Side-chain replacements in a minibinder against Shewanella oneidensis MinC

An exposed phenylalanine, flanked by an isoleucine and a tyrosine, marked the binding site on the probable septum site-determining protein MinC from Shewanella oneidensis. All structures, and every gain, loss or neutral effect described here, were computed rather than measured.

Target sequence: MSKPSLELKGATFTLSVLHINSSDLNAVMAELDSKLAQAPQFFLGAPLVVNLSAIQDSNFNLRGLKELLLSRQLVIVGITGATTVLSNQAKTLGLAIVKAGKQTASPPPAPRQTKVLKQNIRSGQQVYAKNGDLIIFGAVGNGAEVIADGSIHIYGALRGKAMAGAAGDTTAVIIAHSLEAELVSIAGQYWLAENLQQHSSDKSGCIRLNGESLIVESLPL

Starting binder sequence: MYLAFFQVQYQYIDENGERKYYTIYQPLKIPSKDEDVEKAKEEVRNSERLKAFIEMLHPNAKDIEILSISLVEIVEDNN

The predicted pose of the binder on its target:
Amino acid sequence: MSKPSLELKGATFTLSVLHINSSDLNAVMAELDSKLAQAPQFFLGAPLVVNLSAIQDSNFNLRGLKELLLSRQLVIVGITGATTVLSNQAKTLGLAIVKAGKQTASPPPAPRQTKVLKQNIRSGQQVYAKNGDLIIFGAVGNGAEVIADGSIHIYGALRGKAMAGAAGDTTAVIIAHSLEAELVSIAGQYWLAENLQQHSSDKSGCIRLNGESLIVESLPL
Amino acid sequence: MYLAFFQVQYQYIDENGERKYYTIYQPLKIPSKDEDVEKAKEEVRNSERLKAFIEMLHPNAKDIEILSISLVEIVEDNN
């Protein structure tokens, strides 16, 4: 007997879910374009589900959203969390209505951008890594300032000021081979040199937030 | 000697049972710029230093899984 020409089987697939929190498509696409610039290959051709649970406007331009995403090579396979009106619109656009269970399997976020400097940062100089992490192979001198929206890694002495998580990222860290800073800050919580010395006996270390308080930990190895 | 710096992306389950993602950077000493990058990535993936670093940052994390390792930069190690 020959095998059947098709089979219908159930399976589970992990899909990316794009949460839309504003009906202003210009703002949505500006933010999306920023994320795509960080990792343009990460989402290429990947199936997406769009979560519209934050959208209560029945006149939301779902067709416009679909076309704008497709122009960035982002393929919508379904929506979730939509009102009845938006769900009916989605069906006319050929989009599946997806019942989301627990959203436990979103794809990994795109890797963060990394700004790399292979020099000492001298007094009066300021370096800023926007939307990313900063790696410095060199010293950050007294009167120098290094700033990142993400984490700051200094392979050398930090004697000046370092401000990680400058846009509010509380998960950012500051790592230095020698922590002798005038100031360290993560997402607006800061220590001056006196505070840092009281909390650290090691030259090298990692500064991070534990709740609302800075802590310093020894680097492994 | 040279230092190769790798961006390491990983996932873990936090104390609330939620899946989280994080990115860190790990150095590896290599004898030359011509070192086999894929072999170096495997050495980073298996290193006790990486494991200790992740555990330092996320002491209550469970189910830690390395998702990617990418070469960021190679510098001379003059120390």

The 79-residue binder laid its sheet across target I135, F137 and Y155, reached a proline-rich target loop around P109, and set its second helix near target P220. Each round made replacements in the template, meaning the best binder so far.

Round 1 made Q9Y in the first strand, where glutamine had hydrogen-bonded to the backbone of target P109. The variant was a better predicted binder and became the template. Tyrosine kept the bond and also lay against target P109, A110 and P111, suggesting that this loop rewarded added nonpolar surface.

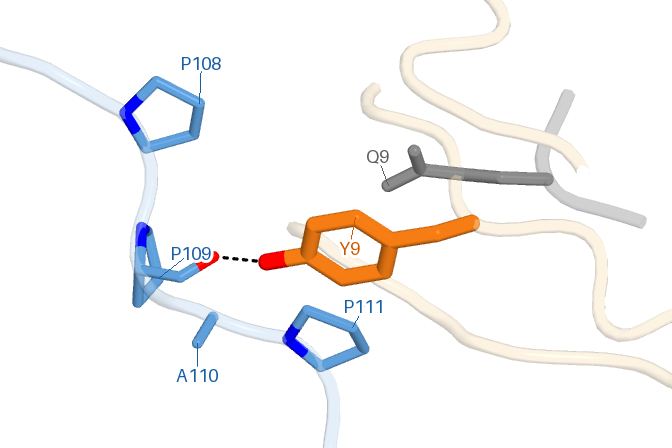
Q9Y beside target P108 to P111, with the old side chain gray, the new one orange and target residues blue. The close-ups each come from a single predicted structure, whose polar contacts are dashed; the text goes by what most predictions agree on, which may be fewer bonds.

Round 2 combined Y21V/Y22K/A52W. Binder Y21 had rested on target P108 and P109, Y22 had bonded to target T171, and A52 had touched target P220. The set scored far below the template and was discarded. Valine reached only target P109, lysine still bonded to T171, and tryptophan met L219 and P220 while binder F53 and M56 lost that proline. Reduced loop coverage or crowding at the helix may have been responsible.

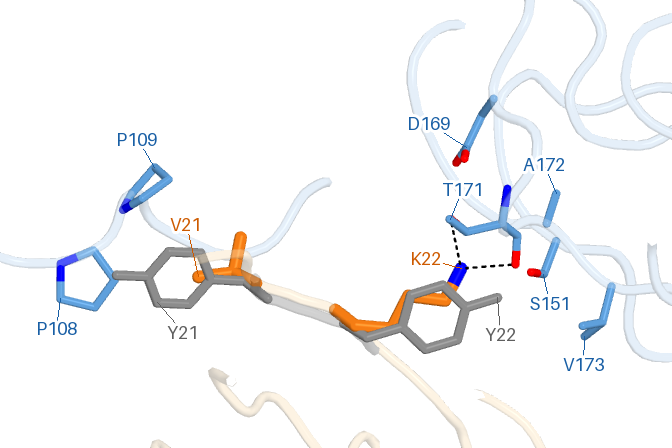
Y21V and Y22K near target P108, P109 and T171.

Round 3 introduced F5L/E73D. Binder F5 had contacted target F137 and Y155, while E73 had touched target V116 and F137 and formed a salt bridge with K118. The pair was predicted to be beneficial and was carried forward. Leucine added target I135, and aspartate kept the salt bridge while giving up V116 and F137. Leucine may have fitted the hydrophobic patch more closely than a rigid ring, although neither replacement was tested alone.

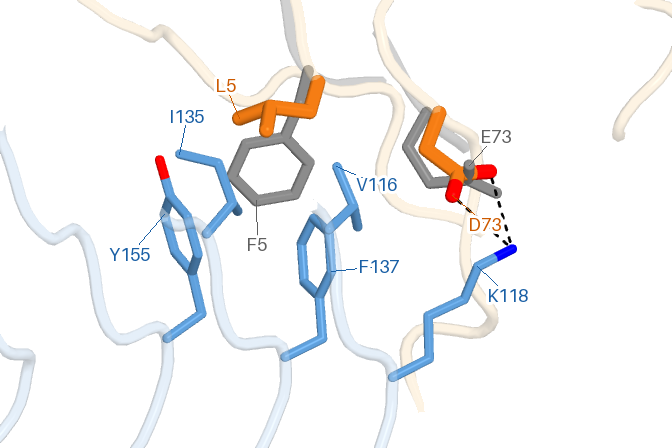
F5L and E73D with target K118, I135, F137 and Y155.

Round 4 tested L5I/T23W. Binder L5 had sat among target I135, F137 and Y155, and T23 had grazed target P111 and D133. Predicted binding diminished sharply, so the template stood. Tryptophan engaged target P111, R112 and D133, but isoleucine retained only F137, and binder Q7 lost its hydrogen bond to target T114. Either branching near the backbone or the bulky indole could have shifted the sheet.

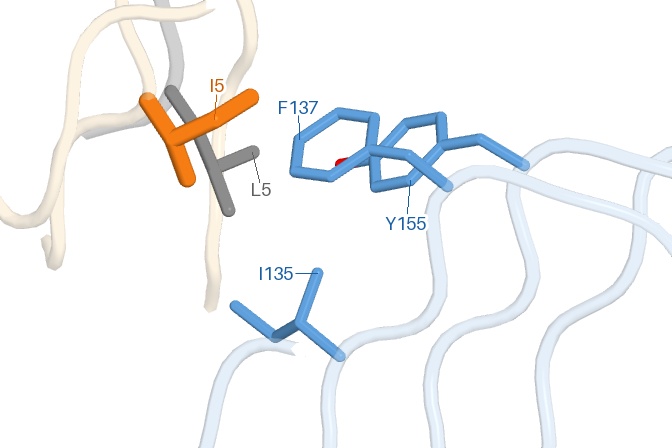
L5I facing target I135, F137 and Y155.

Round 5 made R19L/P27V/N78H. Binder R19 had brushed target T104, P27 had touched target Y155, and N78 had no stable partner. The variant scored above the template and replaced it. Valine spanned target F137 and Y155, whereas the other new residues made no lasting contact. Better coverage of the aromatic pair by a strand-favoring residue was a plausible cause, though it was not isolated.

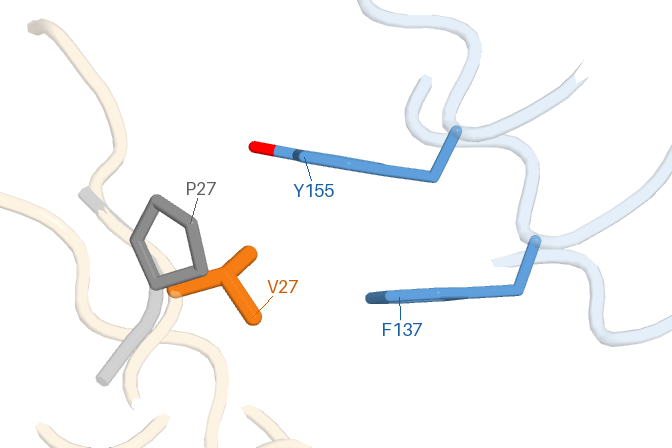
P27V next to target F137 and Y155.

Round 6 applied L5M/Y9F/V27W. Binder L5 had contacted target I135 and F137, Y9 had bonded to target P109, and V27 had bridged target F137 and Y155. By the model, this variant was far less likely to bind, and it was dropped. Methionine kept leucine's partners, and phenylalanine lacked the hydroxyl for the bond. Tryptophan reached target H153 as binder Y25 lost it, hinting that the large ring displaced a neighbor.

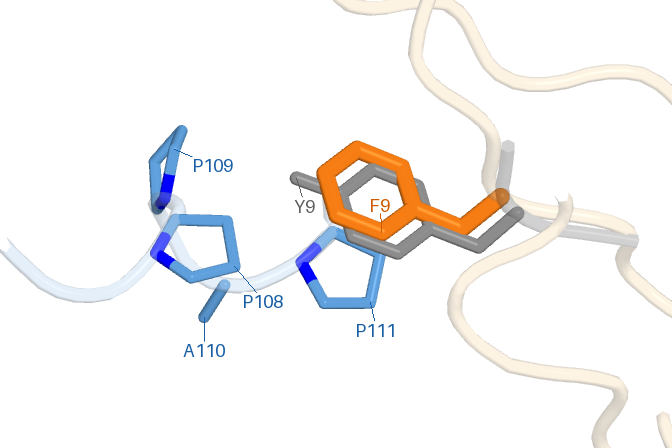
Y9F along target P108 to P111.

Round 7 brought in Q11D/I24T/F53L. Binder Q11 and I24 had lacked steady partners, and F53 had lain against target I175 and P220. The set was predicted to boost binding slightly and entered the template. Aspartate formed a salt bridge with target K102, which binder I13, L19 and D63 now also engaged. Threonine skimmed target H153, and leucine kept only P220. The new charge pair may have supplied the small gain.

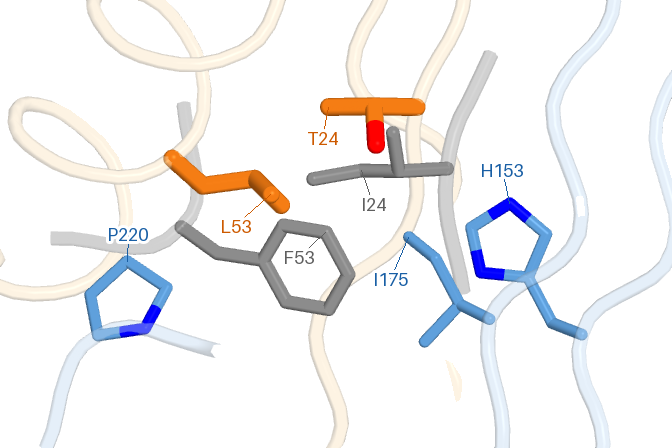
I24T and F53L with target H153, I175 and P220.

Round 8 examined A52K/E65T, where alanine had touched target P220 and glutamate had paired with target K102. The effect was predicted to be neutral, and the template was retained. Lysine stayed against target P220 and threonine hydrogen-bonded to K102. A new salt bridge from binder D63 to target K102 possibly compensated for the lost one.

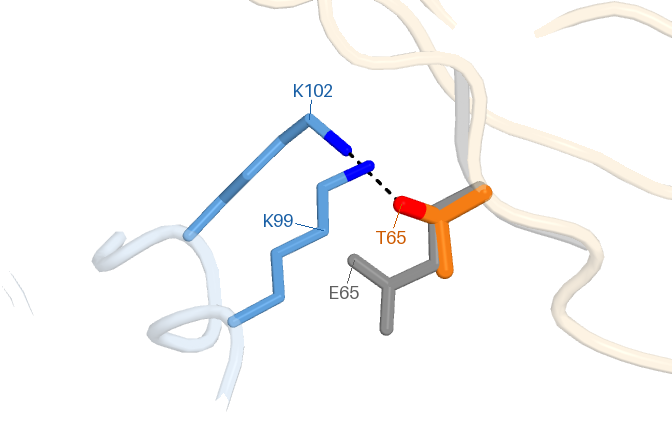
E65T near target K99 and K102.

Round 9 made L19T alone, at a leucine that had leaned on target K102. It scored about level with the template and was not kept. Threonine only brushed target K102 and Q103, implying that the leucine contact contributed little.

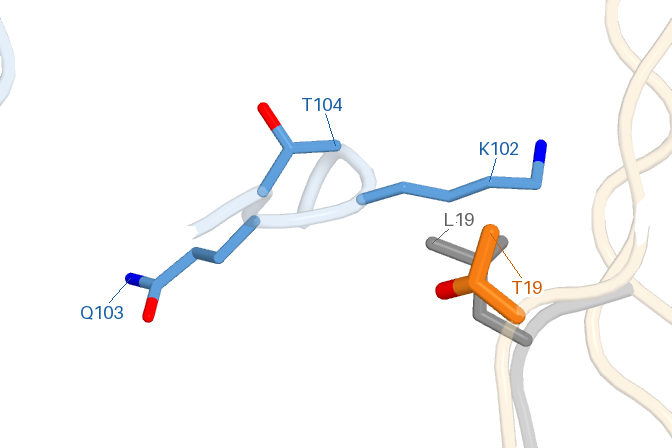
L19T beside target K102, Q103 and T104.

Round 10 tested Y22M/E38F/E65Y. Binder Y22 had hydrogen-bonded to target S151 and T171, E38 had no regular partner, and E65 had paired with target K102. Predicted binding hardly changed, leaving the template in place. Methionine touched target T171 without the bonds, phenylalanine reached target L8 and K9, and tyrosine met target K99. Added packing may have offset the polar losses.

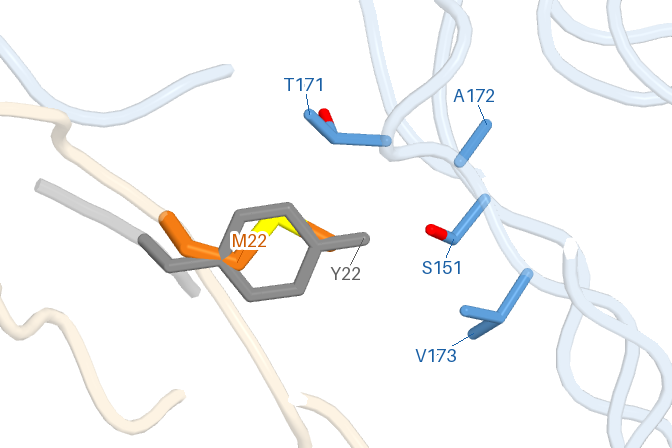
Y22M among target S151, T171, A172 and V173.

Round 11 combined R49E/E55K/V72L. Binder R49 had rested on target L221 and V72 on target T114, while E55 had no consistent contact. The variant was neither a better nor a poorer predicted binder and was set aside. Glutamate and leucine kept the same partners and lysine found none, so the charge reversals apparently mattered little.

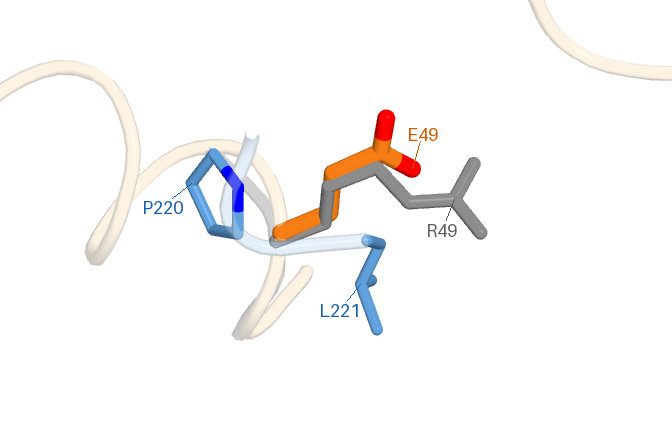
R49E by target P220 and L221.

Round 12 made R49K, again at the arginine adjoining target L221. It was predicted to be neutral and was not adopted. Lysine preserved the contact, which probably relied on the aliphatic stem shared by arginine, lysine and glutamate.

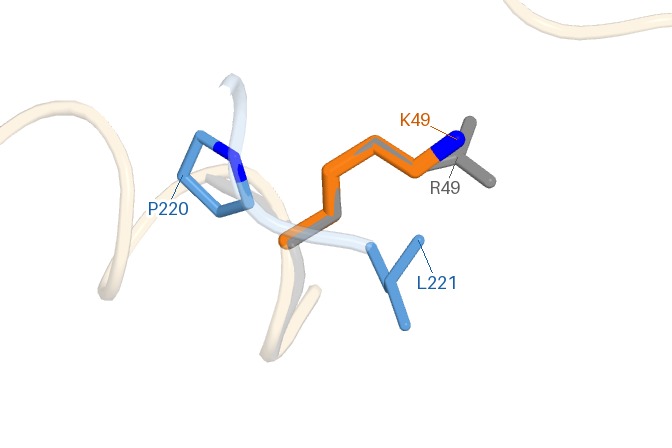
R49K by target P220 and L221.

Round 13 introduced Y9M/E65Q. Tyrosine had bonded to target P109 and touched P111, and glutamate had paired with target K102. The variant was about as likely to bind, by the model, and the template stayed. Methionine lay on target P109 without a hydrogen bond, consistent with nonpolar contact being the useful feature there. Glutamine bonded to target K99, and binder D11 moved its salt bridge to that lysine.

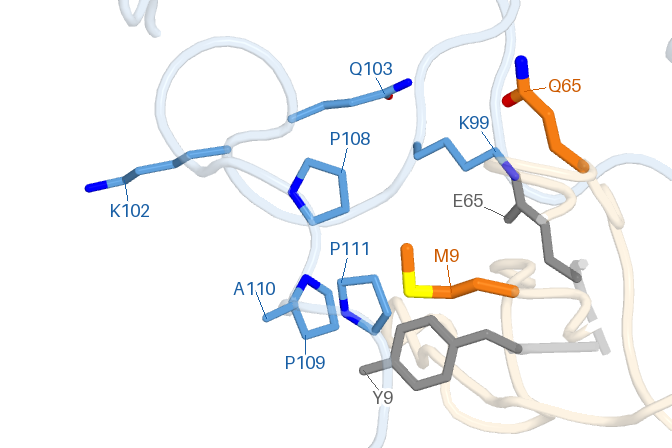
Y9M and E65Q with target K99, K102, P109 and P111.

Round 14 applied Y22V/L57S. Binder Y22 had bonded to target S151 and T171, and L57 had lightly contacted target V173, C206 and R208. The pair scored close to the template and was not retained. Valine only grazed target T171, and serine remained marginal, suggesting that the tyrosine's hydrogen bonds were dispensable.

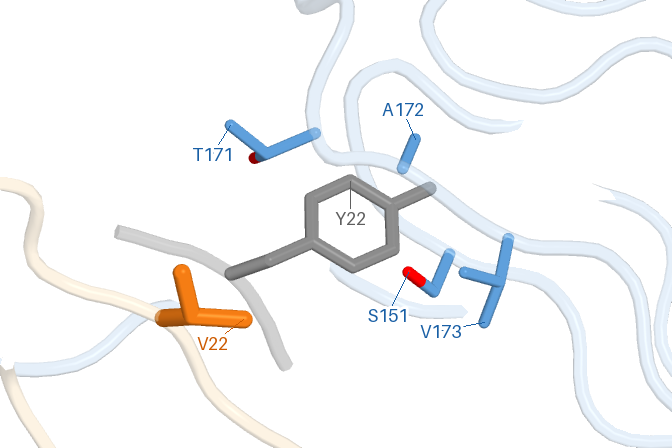
Y22V near target S151 and T171.

Round 15 made D11E/V27P/R49K. Binder D11 had paired with target K102, V27 had covered target F137 and Y155, and R49 had touched target L221. The variant was a poorer predicted binder and was rejected. Glutamate held no stable contact, proline lost target F137, and lysine kept L221. Since R49K alone had been neutral, the cost probably came from one or both of the other replacements.

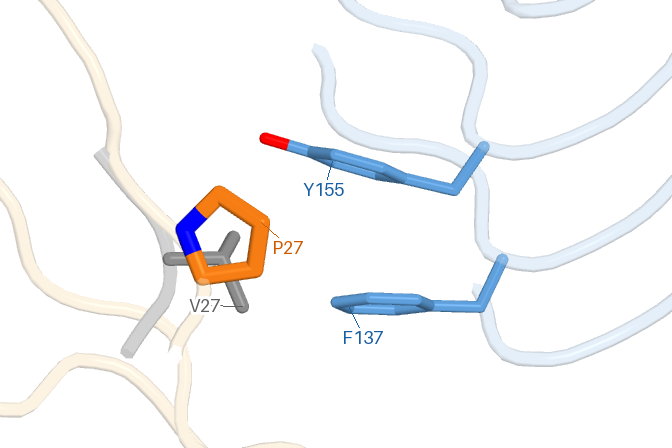
V27P facing target F137 and Y155.

Round 16 tested R49K/K62R/I74V. Binder R49 had adjoined target L221, K62 had no fixed partner, and I74 had skimmed target K118. Predicted binding was essentially unchanged, and the template remained. Lysine kept target L221, arginine bonded to the target backbone at S53, I55 and G81, and the valine backbone bonded to target K118. These added contacts did not explain the flat result.

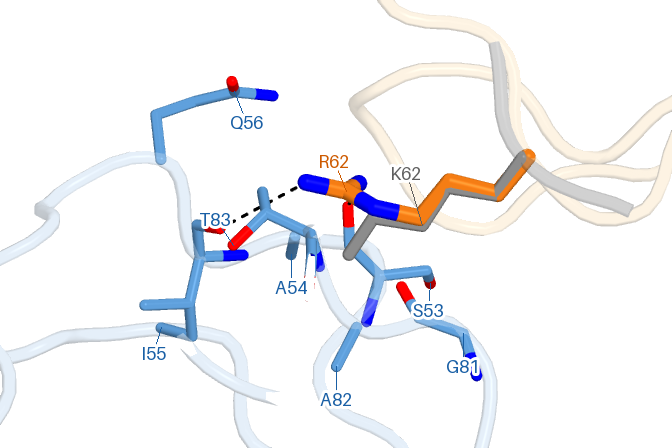
K62R near target S53, I55 and G81, with the old binder laid onto the new pose.

Round 17 combined L5I/L57E. Binder L5 had contacted target I135 and F137, and L57 had sat loosely by target V173, C206 and R208. The pair was predicted to be strongly deleterious and was discarded. Isoleucine traded target I135 for V116, and glutamate lay against the nonpolar target V173. Loss of I135 echoed round 4, although partly burying a charge could also have been costly.

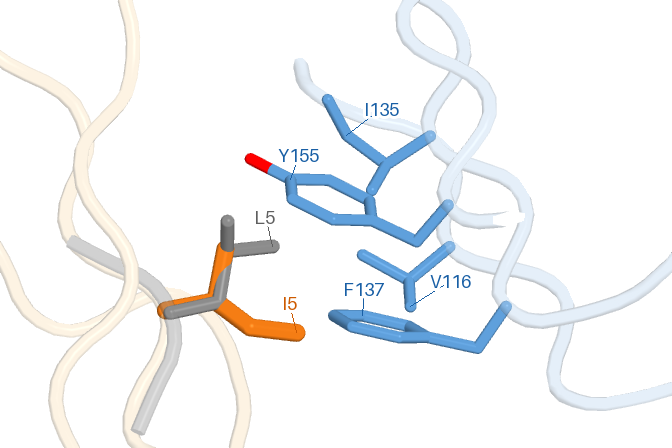
L5I among target V116, I135, F137 and Y155.

The best design overall was the template from round 7, which carried F5L/Q9Y/Q11D/R19L/I24T/P27V/F53L/E73D/N78H. It scored far above the starting design, and its interface was predicted with confidence.

Final binder sequence: MYLALFQVYYDYIDENGELKYYTTYQVLKIPSKDEDVEKAKEEVRNSERLKALIEMLHPNAKDIEILSISLVDIVEDHN

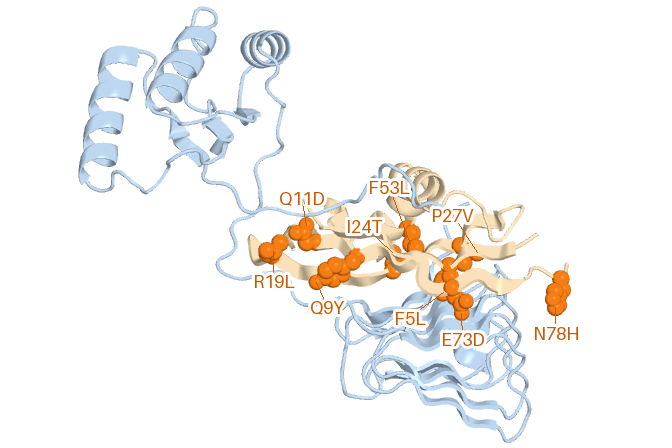
The final complex, with the target pale blue, the binder pale orange and side chains that differ from the start as orange spheres.

Against this target, the predictions favored medium-sized aliphatic residues on the patch formed by target I135, F137 and Y155, namely leucine at binder position 5 and valine at 27. Along the target's proline-rich loop they favored broad nonpolar surface, supplied by binder Y9 and Y21, and Q9Y was the only gain traced to a single replacement. Short acidic residues at binder positions 11 and 73 suited target K102 and K118. Binder Q7 and Y25 hydrogen-bonded to target T114 in the final model but were never varied, while binder positions 19, 22, 49 and 65 tolerated different chemistries.

The predictions disfavored sets containing isoleucine at binder position 5, tryptophan at 23, 27 or 52, valine at 21, glutamate at 11 or 57, or a return to proline at 27. Each of these came with other replacements, so the individual penalties remained uncertain.